# A nanobody against a glutaredoxin-like domain: side chains at the interface

## The starting design and how it sits

The target is a glutaredoxin-like domain (DUF836) from the pseudomallei group of *Burkholderia*. The binder is a nanobody, a single antibody domain that reaches its target mainly through three loops, CDR1 to CDR3. Numbering is sequential along each chain shown.

Target sequence: MSSAARFTLYGRGWCHLCDDMRDALAPVAAEFSAGVDYVDIDADPALVARYDEDVPVLLLDGIEVCRHRFDDARVREALARRAP

Starting nanobody: QVQLQESGGGLVQPGGSLRLSCAASGLTFSIYAFGWFRQAPGKEREFVAMISPSGSRTDYADSVKGRFTISRDNGKNTVYLQMDSLKPEDTAVYYCAAINVRDYPFYSYDDFDSWGQGTQVTVSS

Co-folded model of the target and the binder:
């Protein structure tokens, strides 16, 4: 059995798209018992340099799944590829 | 512990200017976002302005856009609110507020958890 799925959501405060992605992701992550790490890029200059105008960016196990808006189909496809 | 101390308030005539300062201590300034809020007597506290940790992102209440400017000096651990073209409606106690964006990702205006004591601004002829 692989370890439990883990999402990373790069975003920032005062960001409606980031809030929308978080809100859309939460029930799907719960359905699959996946962990979610929420990371505010403004706390880290290297992350700002990488993701500044691109947030929100959603990764599953370190691999980007979608950005800007939640893509339910791609997220569920990525989760399905992990399961035996 | 986070300490925020506002200064620079006072009495000013309509059309005048004031600059508020918020000295911050007990924190790693560079990972905090800051905001200014105000409360007039008998009214709820309202959002005025915010600034991101780097200073690159700011936002303002519609009622103050074009007249107020928030800024920060990370070398002095200080946040400022330049208030120009002041109106009687701007009369209020102004509060500095802060939030650690590393500990509280994806914050909004109602998440600020560290507050100063406030400084009075009175705009009157």
């Amino acid at each position: 059995m692989s370890s439990a799925a883990r999402f990373t959501l790069y975003g920032r405060g005062w960001c409606h798209l980031c809030d929308d992605m978080r809100d859309a992701l939460a029930p799907v992550a719960a359905e699959f018992s996946a962990g979610v790490d929420y990371v505010d890029i403004d706390a880290d200059p290297a992350l700002v340099a990488r993701y500044d105008e691109d947030v929100p960016v959603l990764l599953l196990d370190g691999i980007e799944v979608c950005r800007h808006r939640f893509d339910d189909a791609r997220v569920r496809e990525a989760l399905a590829r992990r399961a035996p | 512990q986070v300490q925020l101390q506002e200064s620079g308030g006072g009495l000013v005539q309509p059309g005048g200017s004031l600059r508020l300062s918020c000295a911050a201590s007990g924190l790693t300034f560079s990972i905090y976002a800051f905001g200014w809020f105000r409360q007039a007597p008998g009214k709820e506290r309202e959002f005025v302005a915010m600034i991101s940790p780097s200073g690159s992102r700011t936002d303002y209440a519609d009622s103050v856009k074009g007249r107020f400017t928030i800024s920060r000096d990370n070398g002095k651990n200080t946040v400022y609110l330049q208030m120009d073209s002041l109106k009687p409606e701007d009369t209020a106690v102004y509060y500095c507020a802060a939030i650690n964006v590393r500990d509280y990702p994806f914050y909004s205006y109602d998440d600020f958890d560290s507050w100063g004591q406030g400084t009075q601004v009175t705009v009157s002829s």

The structures are models, and every effect on binding reported here is a computed judgement of the interface, not a laboratory measurement.

The nanobody's CDR3 supplies most of the contact. Its Phe106 sits among target residues Leu9, Gly11, Arg12, Cys18, Arg22 and Tyr38, with Pro105 beside it against Tyr38 and Asp40. Val101 rests on Asp40, Asp42 and Ala43, and Arg102 hydrogen-bonds to the backbone of Ala43. The target's exposed Trp14 is the second centre: Tyr107, Tyr109 and Phe112 of CDR3, Met50 and Asp59 of CDR2, and the framework residue Phe47 all lie against it. In CDR2, Arg57 contacts target Arg12 despite their like charges and hydrogen-bonds to the backbone of Gly13 and Trp14, while Pro53 touches Asp42. This design is the first baseline.

## CDR3 along the strand and Trp14

The first mutant, V101G/Y109A, is predicted to bind much more weakly than the baseline. Val101 covers target Asp40, Asp42 and Ala43, and Tyr109 covers Trp14; with Gly and Ala in their places, the model finds no reliable placement for the nanobody. Both substitutions remove bulk from the contact surface, which probably contributes, but the pair cannot be separated. The baseline stands.

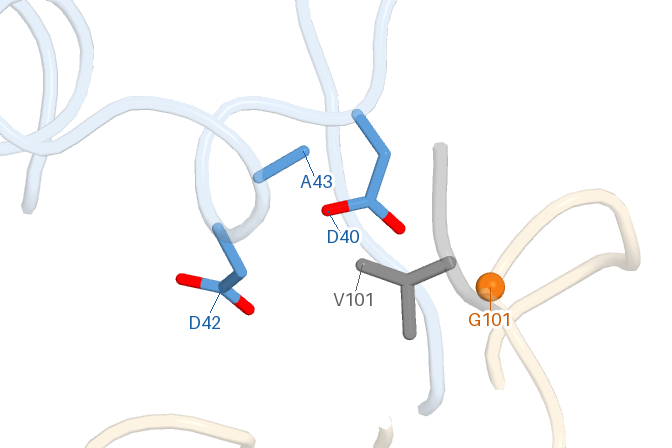
Close-up of V101G laid onto the baseline's pose, with the old side chain gray, the new one orange and target residues Asp40, Asp42 and Ala43 blue. In every panel, a dashed line is a polar contact in that particular model; the text follows the consensus of the predictions, so the two can differ.

In the R102L/F106H mutant, binding is predicted to be much weaker. Arg102 gives up its hydrogen bond to the backbone of target Ala43, and Phe106 gives up its broad contact from Leu9 to Tyr38. No trustworthy pose replaces them. Histidine is smaller and more polar than phenylalanine, so it is likely a poorer filling for this pocket, although R102L may share the blame. The baseline is unchanged.

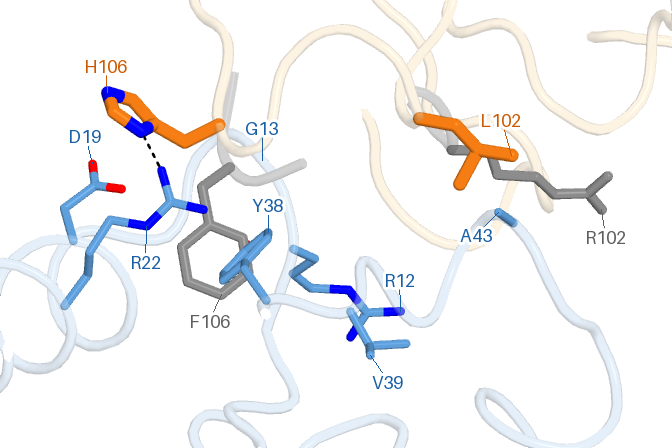
Close-up of R102L and F106H with target residues Arg12, Gly13, Asp19, Arg22, Tyr38, Val39 and Ala43.

R102L/P105I keeps the first of those substitutions and moves the second to the neighbouring residue; it too is expected to bind much more weakly. Pro105 normally rests on target Tyr38 and Asp40, and the modelled complex loses its definition once both residues change. Leucine cannot replace arginine's polar contact with Ala43, a plausible part of the loss, but the effect of P105I remains unresolved. The baseline stays as it is.

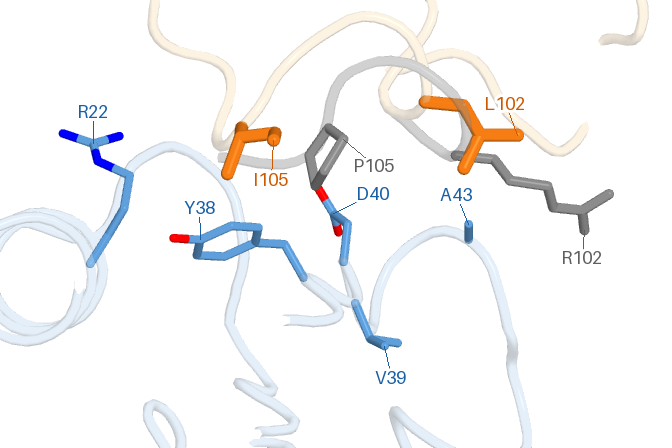
Close-up of R102L and P105I with target residues Arg22, Tyr38, Val39, Asp40 and Ala43.

The R102S/Y107A mutant is predicted to bind more tightly, and it becomes the new baseline. Ser102 only grazes target Ala43, while Ala107 keeps the backbone-to-backbone hydrogen bond with Trp14 but no longer covers Gly13. Nearby, Ala33 of CDR1 now meets Trp14, whereas Phe47 and Asp59 withdraw from it. On balance the listed contacts are fewer, so they do not explain the gain.

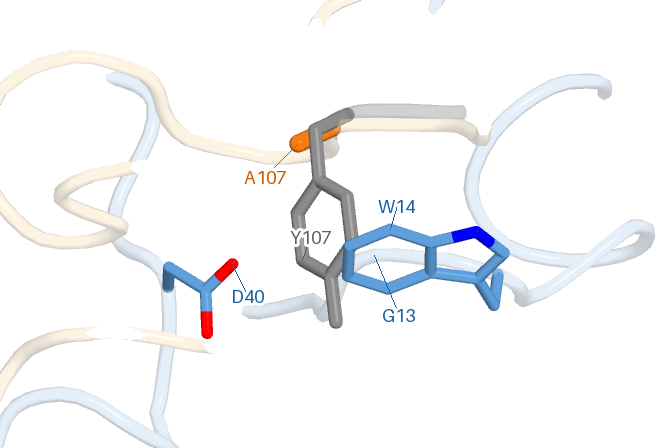
Close-up of Y107A with target residues Gly13, Trp14 and Asp40.

## CDR2 over Arg12 and Trp14

R57W/I99H is predicted to be a much weaker binder. In the baseline, Arg57 lies against target Arg12, hydrogen-bonds to the backbone of Gly13 and Trp14, and forms a salt bridge with Asp42; Ile99, in CDR3, merely brushes Trp14. The mutant has no dependable pose. Tryptophan carries no positive charge to pair with Asp42, which likely hurts, though I99H is not tested separately. The baseline does not move.

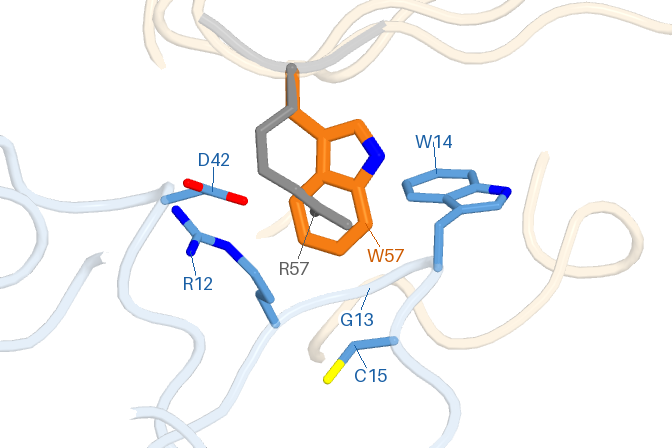
Close-up of R57W laid onto the baseline's pose, with target residues Arg12, Gly13, Trp14, Cys15 and Asp42.

For M50Y/S108Y, the prediction is again much weaker binding. Tyr50 still covers target Trp14, as Met50 does, and Tyr108 reaches Trp14, Cys15, His16 and Asp19, where Ser108 has only a light touch on Trp14. Yet the whole nanobody shifts: Ala33 leaves Trp14, Pro53 leaves Asp42, and Arg57 loses its hydrogen bond to the Trp14 backbone. The larger side chains may force this move, so added contact does not guarantee a better interface. The baseline is retained.

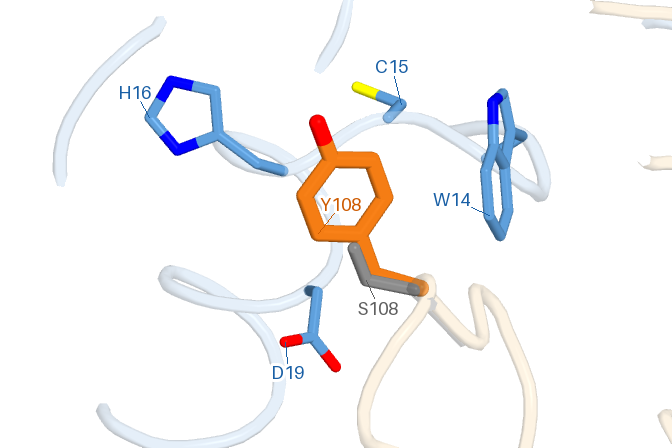
Close-up of S108Y, with the old binder laid onto the new pose and target residues Trp14, Cys15, His16 and Asp19 drawn.

## The Trp14 surface and the Phe106 pocket

The I99L/Y109Q mutant is predicted to bind more weakly. Leu99 loses the slight contact Ile99 has with target Trp14, and Gln109 touches that residue as lightly as Tyr109 does in this baseline. The clearest change is elsewhere: Arg57 no longer forms its salt bridge with Asp42. Losing that charge pairing may account for some of the decline, but neither substitution can be singled out. The baseline holds.

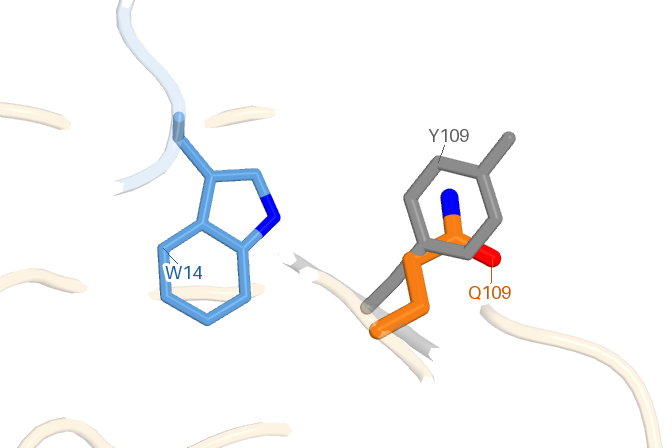
Close-up of Y109Q with target residue Trp14.

S30R/F106Y is also predicted to bind more weakly, despite new polar contacts. Arg30 in CDR1 hydrogen-bonds to the backbone of target Ala43, and Tyr106 does the same with the backbone of Leu9 and Gly11. Tyr106 keeps most of Phe106's neighbours but loses Cys18; its own backbone hydrogen bond to Asp40 survives. The contacts alone do not explain the loss, though tyrosine's added polar group may suit the pocket less well than plain phenylalanine. The baseline remains.

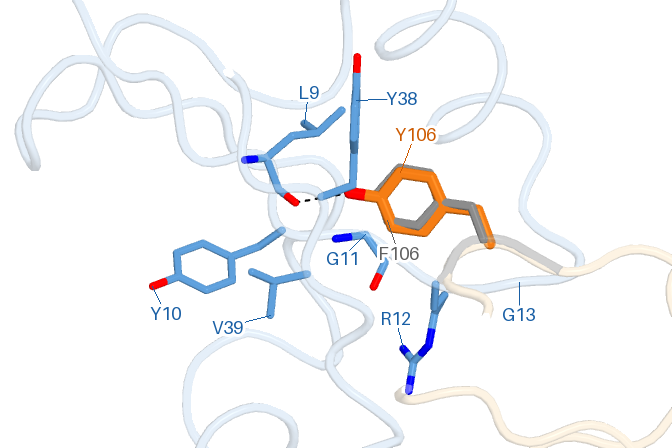
Close-up of F106Y with target residues Leu9, Tyr10, Gly11, Arg12, Gly13, Tyr38 and Val39.

With A107P/Y109T, binding is predicted to be tighter, and this mutant becomes the baseline. Pro107 covers both Gly13 and Trp14 of the target while preserving the backbone-to-backbone hydrogen bond with Trp14. Thr109 hydrogen-bonds to Trp14, which Tyr109 only skims. Ile31 also reaches Ala43, and Phe106 gains Asp40 but leaves Arg22. A compact nonpolar residue at 107 and a small polar one at 109 seem to fit together here, with the credit shared.

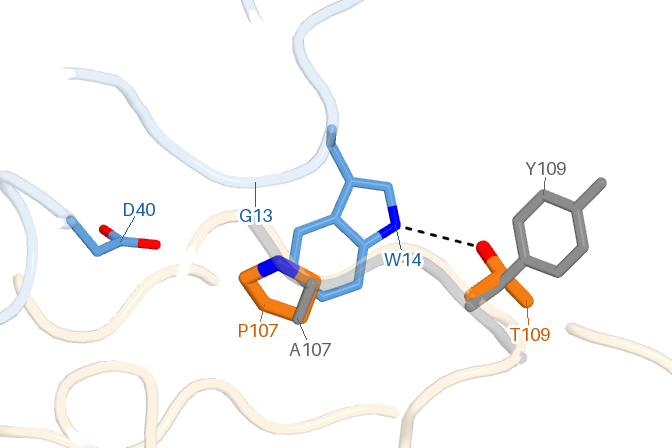
Close-up of A107P and Y109T with target residues Gly13, Trp14 and Asp40.

## CDR1, CDR2 and CDR3 between Asp42 and Trp14

S52D/P107V is predicted to bind much more weakly. Ser52 in CDR2 lies close to target Asp42 with little real contact, and Pro107 sits on Gly13 and Trp14. The model cannot place the mutant with confidence. Asp52 would bring a negative charge near the negative Asp42, a likely source of repulsion, but P107V may also matter. The baseline is kept.

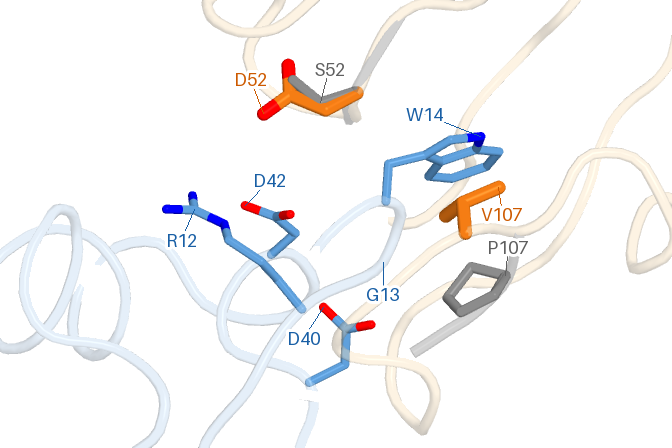
Close-up of P107V and S52D laid onto the baseline's pose, with target residues Arg12, Gly13, Trp14, Asp40 and Asp42.

The S30Y/T109I mutant is expected to bind much more weakly. Tyr30 loses Ser30's faint contact with target Asp42, and Ile109 merely brushes Trp14 where Thr109 hydrogen-bonds to it. Isoleucine's side chain cannot form that bond, which probably contributes; the share due to S30Y is unknown. The baseline is not replaced.

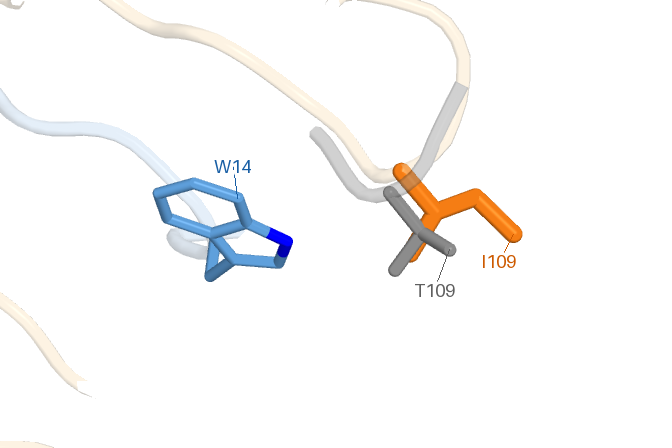
Close-up of T109I with target residue Trp14.

S30P/R57K comes out as a much weaker predicted binder. Arg57 in this baseline contacts target Arg12, hydrogen-bonds to the backbone of Gly13 and Trp14, and pairs with Asp42. Lysine keeps the positive charge but has fewer hydrogen-bonding groups, so it may not sustain all these roles. No secure pose is available to show what remains, and S30P is a second possible cause. The baseline carries on.

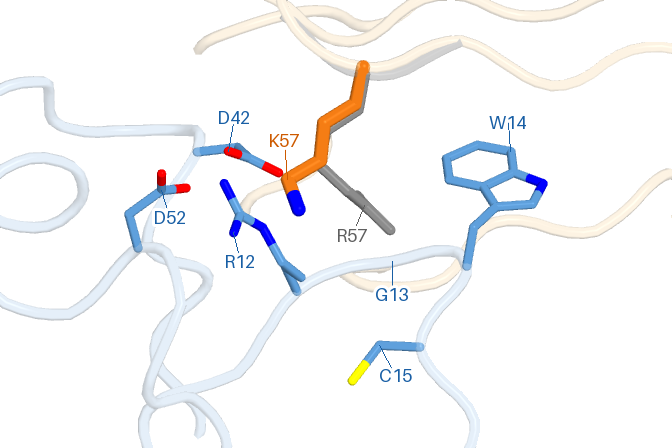
Close-up of R57K laid onto the baseline's pose, with target residues Arg12, Gly13, Trp14, Cys15, Asp42 and Asp52.

In S52M/S102N, predicted binding is much weaker. Met52 gains contact with target Trp14, while Asn102 loses Ser102's slight touch on Ala43. The nanobody settles differently: Tyr104 and Pro105 acquire hydrogen bonds to Arg22, the latter through its backbone, but Ile31 leaves Ala43, Ala33 leaves Trp14 and Pro53 leaves Asp42. The bulkier Met52 may help drive the shift, at the cost of established contacts. The baseline persists.

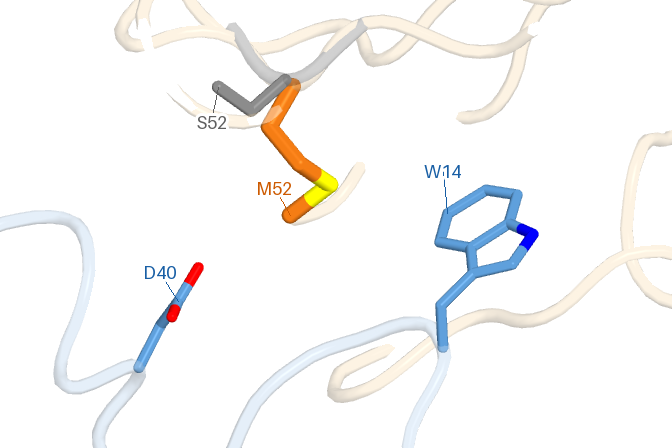
Close-up of S52M, with the old binder laid onto the new pose and target residues Trp14 and Asp40 drawn.

## CDR2 and CDR3 around Asp42, Tyr38 and Trp14

P53N/P107N is predicted to bind much more weakly. Pro53 rests on target Asp42 and Pro107 on Gly13 and Trp14; replacing both leaves no well-defined complex. Asparagine is more polar than proline, perhaps a poor match for the face of Trp14, but the two positions change together. The baseline is unaltered.

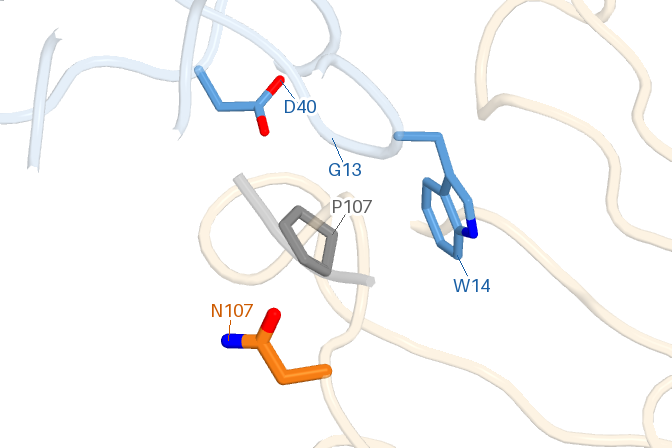
Close-up of P107N laid onto the baseline's pose, with target residues Gly13, Trp14 and Asp40.

P107I/F112M likewise has much weaker predicted binding. Both original residues lie against target Trp14, and the mutant's position there is uncertain. Met112 lacks the aromatic ring of Phe112, which may weaken the contact with Trp14, although P107I could be equally responsible. The baseline continues.

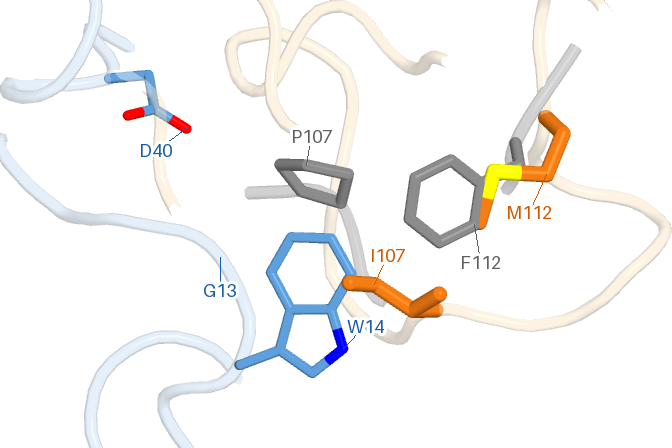
Close-up of P107I and F112M laid onto the baseline's pose, with target residues Gly13, Trp14 and Asp40.

The P105R/S108Y mutant is predicted to bind much more weakly. Pro105 lies against target Tyr38 and Ser108 skims Trp14; neither replacement has a credible modelled position. Both new side chains are much larger, so crowding is a reasonable suspicion, not a demonstrated cause. The baseline stays.

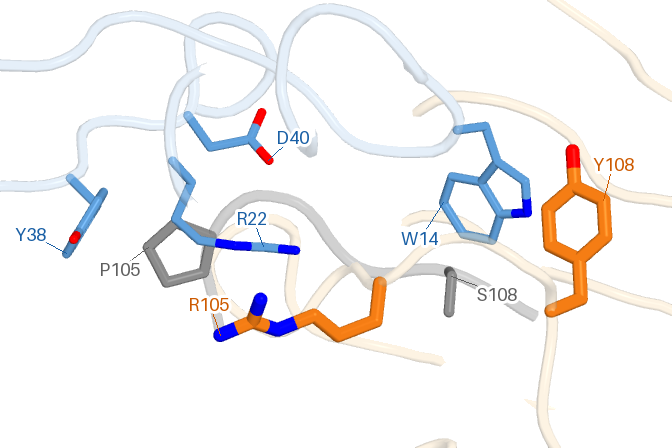
Close-up of P105R and S108Y laid onto the baseline's pose, with target residues Trp14, Arg22, Tyr38 and Asp40.

P53A/S102R is predicted to bind more tightly and becomes the baseline. Ala53 keeps the contact with target Asp42, and neighbouring Ser54 now hydrogen-bonds to Asp42 through both side chain and backbone. Arg102 touches Ala43 as lightly as Ser102 does, and Val101 withdraws from Asp42. The smaller Ala53 may let Ser54 come closer, but the substitutions are not tested apart.

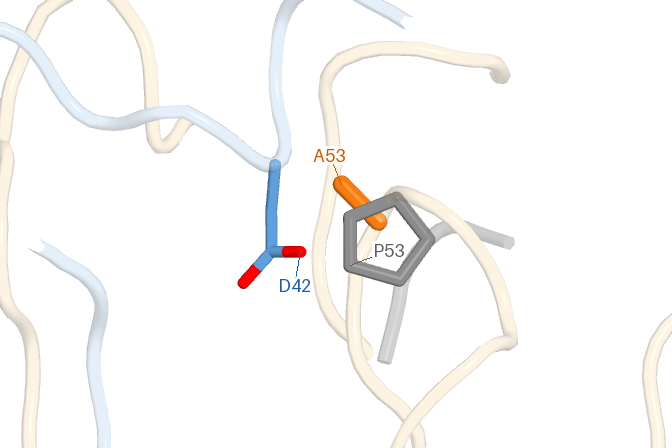
Close-up of P53A with target residue Asp42.

## The final interface and what this target wants

This last baseline is the best design overall, with predicted binding far tighter than that of the starting nanobody. It differs from the start at three positions, Ala53, Pro107 and Thr109, since residue 102 is arginine once more.

Final nanobody: QVQLQESGGGLVQPGGSLRLSCAASGLTFSIYAFGWFRQAPGKEREFVAMISASGSRTDYADSVKGRFTISRDNGKNTVYLQMDSLKPEDTAVYYCAAINVRDYPFPSTDDFDSWGQGTQVTVSS

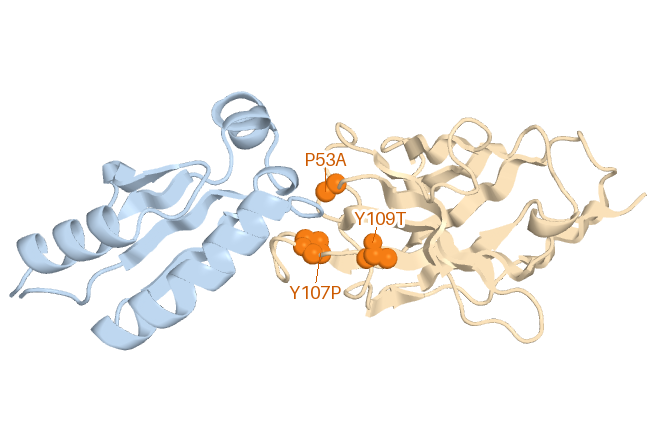
The whole final complex, with the target pale blue, the binder pale orange and the side chains that differ from the start shown as orange spheres.

The predictions favor a binder that fills the target's pocket and covers Trp14 without crowding either. Phe106 is the central residue, spanning Leu9 to Arg22 and Tyr38 to Asp40; His and Tyr there both accompany weaker predictions. Beside it, compact Pro105 and Val101 hold the strand and Ala43, and the mutants that alter them fare poorly, always with a second substitution present.

Around Trp14, the predictions favor Met50, Phe112, Pro107 and a small polar residue, Thr109. Val, Asn and Ile at 107 all appear in much weaker mutants, but never alone. Arg57 looks valuable for its hydrogen bonding near Trp14, and neither Trp nor Lys is shown to replace it.

Near Asp42, a small residue at 53 and a hydrogen-bonding Ser54 are favored. Added negative charge or bulk at 52 is best avoided, as is Tyr at 108, which appears in two much weaker mutants. Position 102 is less clear: Arg and Ser both occur in improved designs, whereas Leu and Asn occur only in much weaker ones. Because every mutant carries paired substitutions, these are preferences to test singly, not settled rules.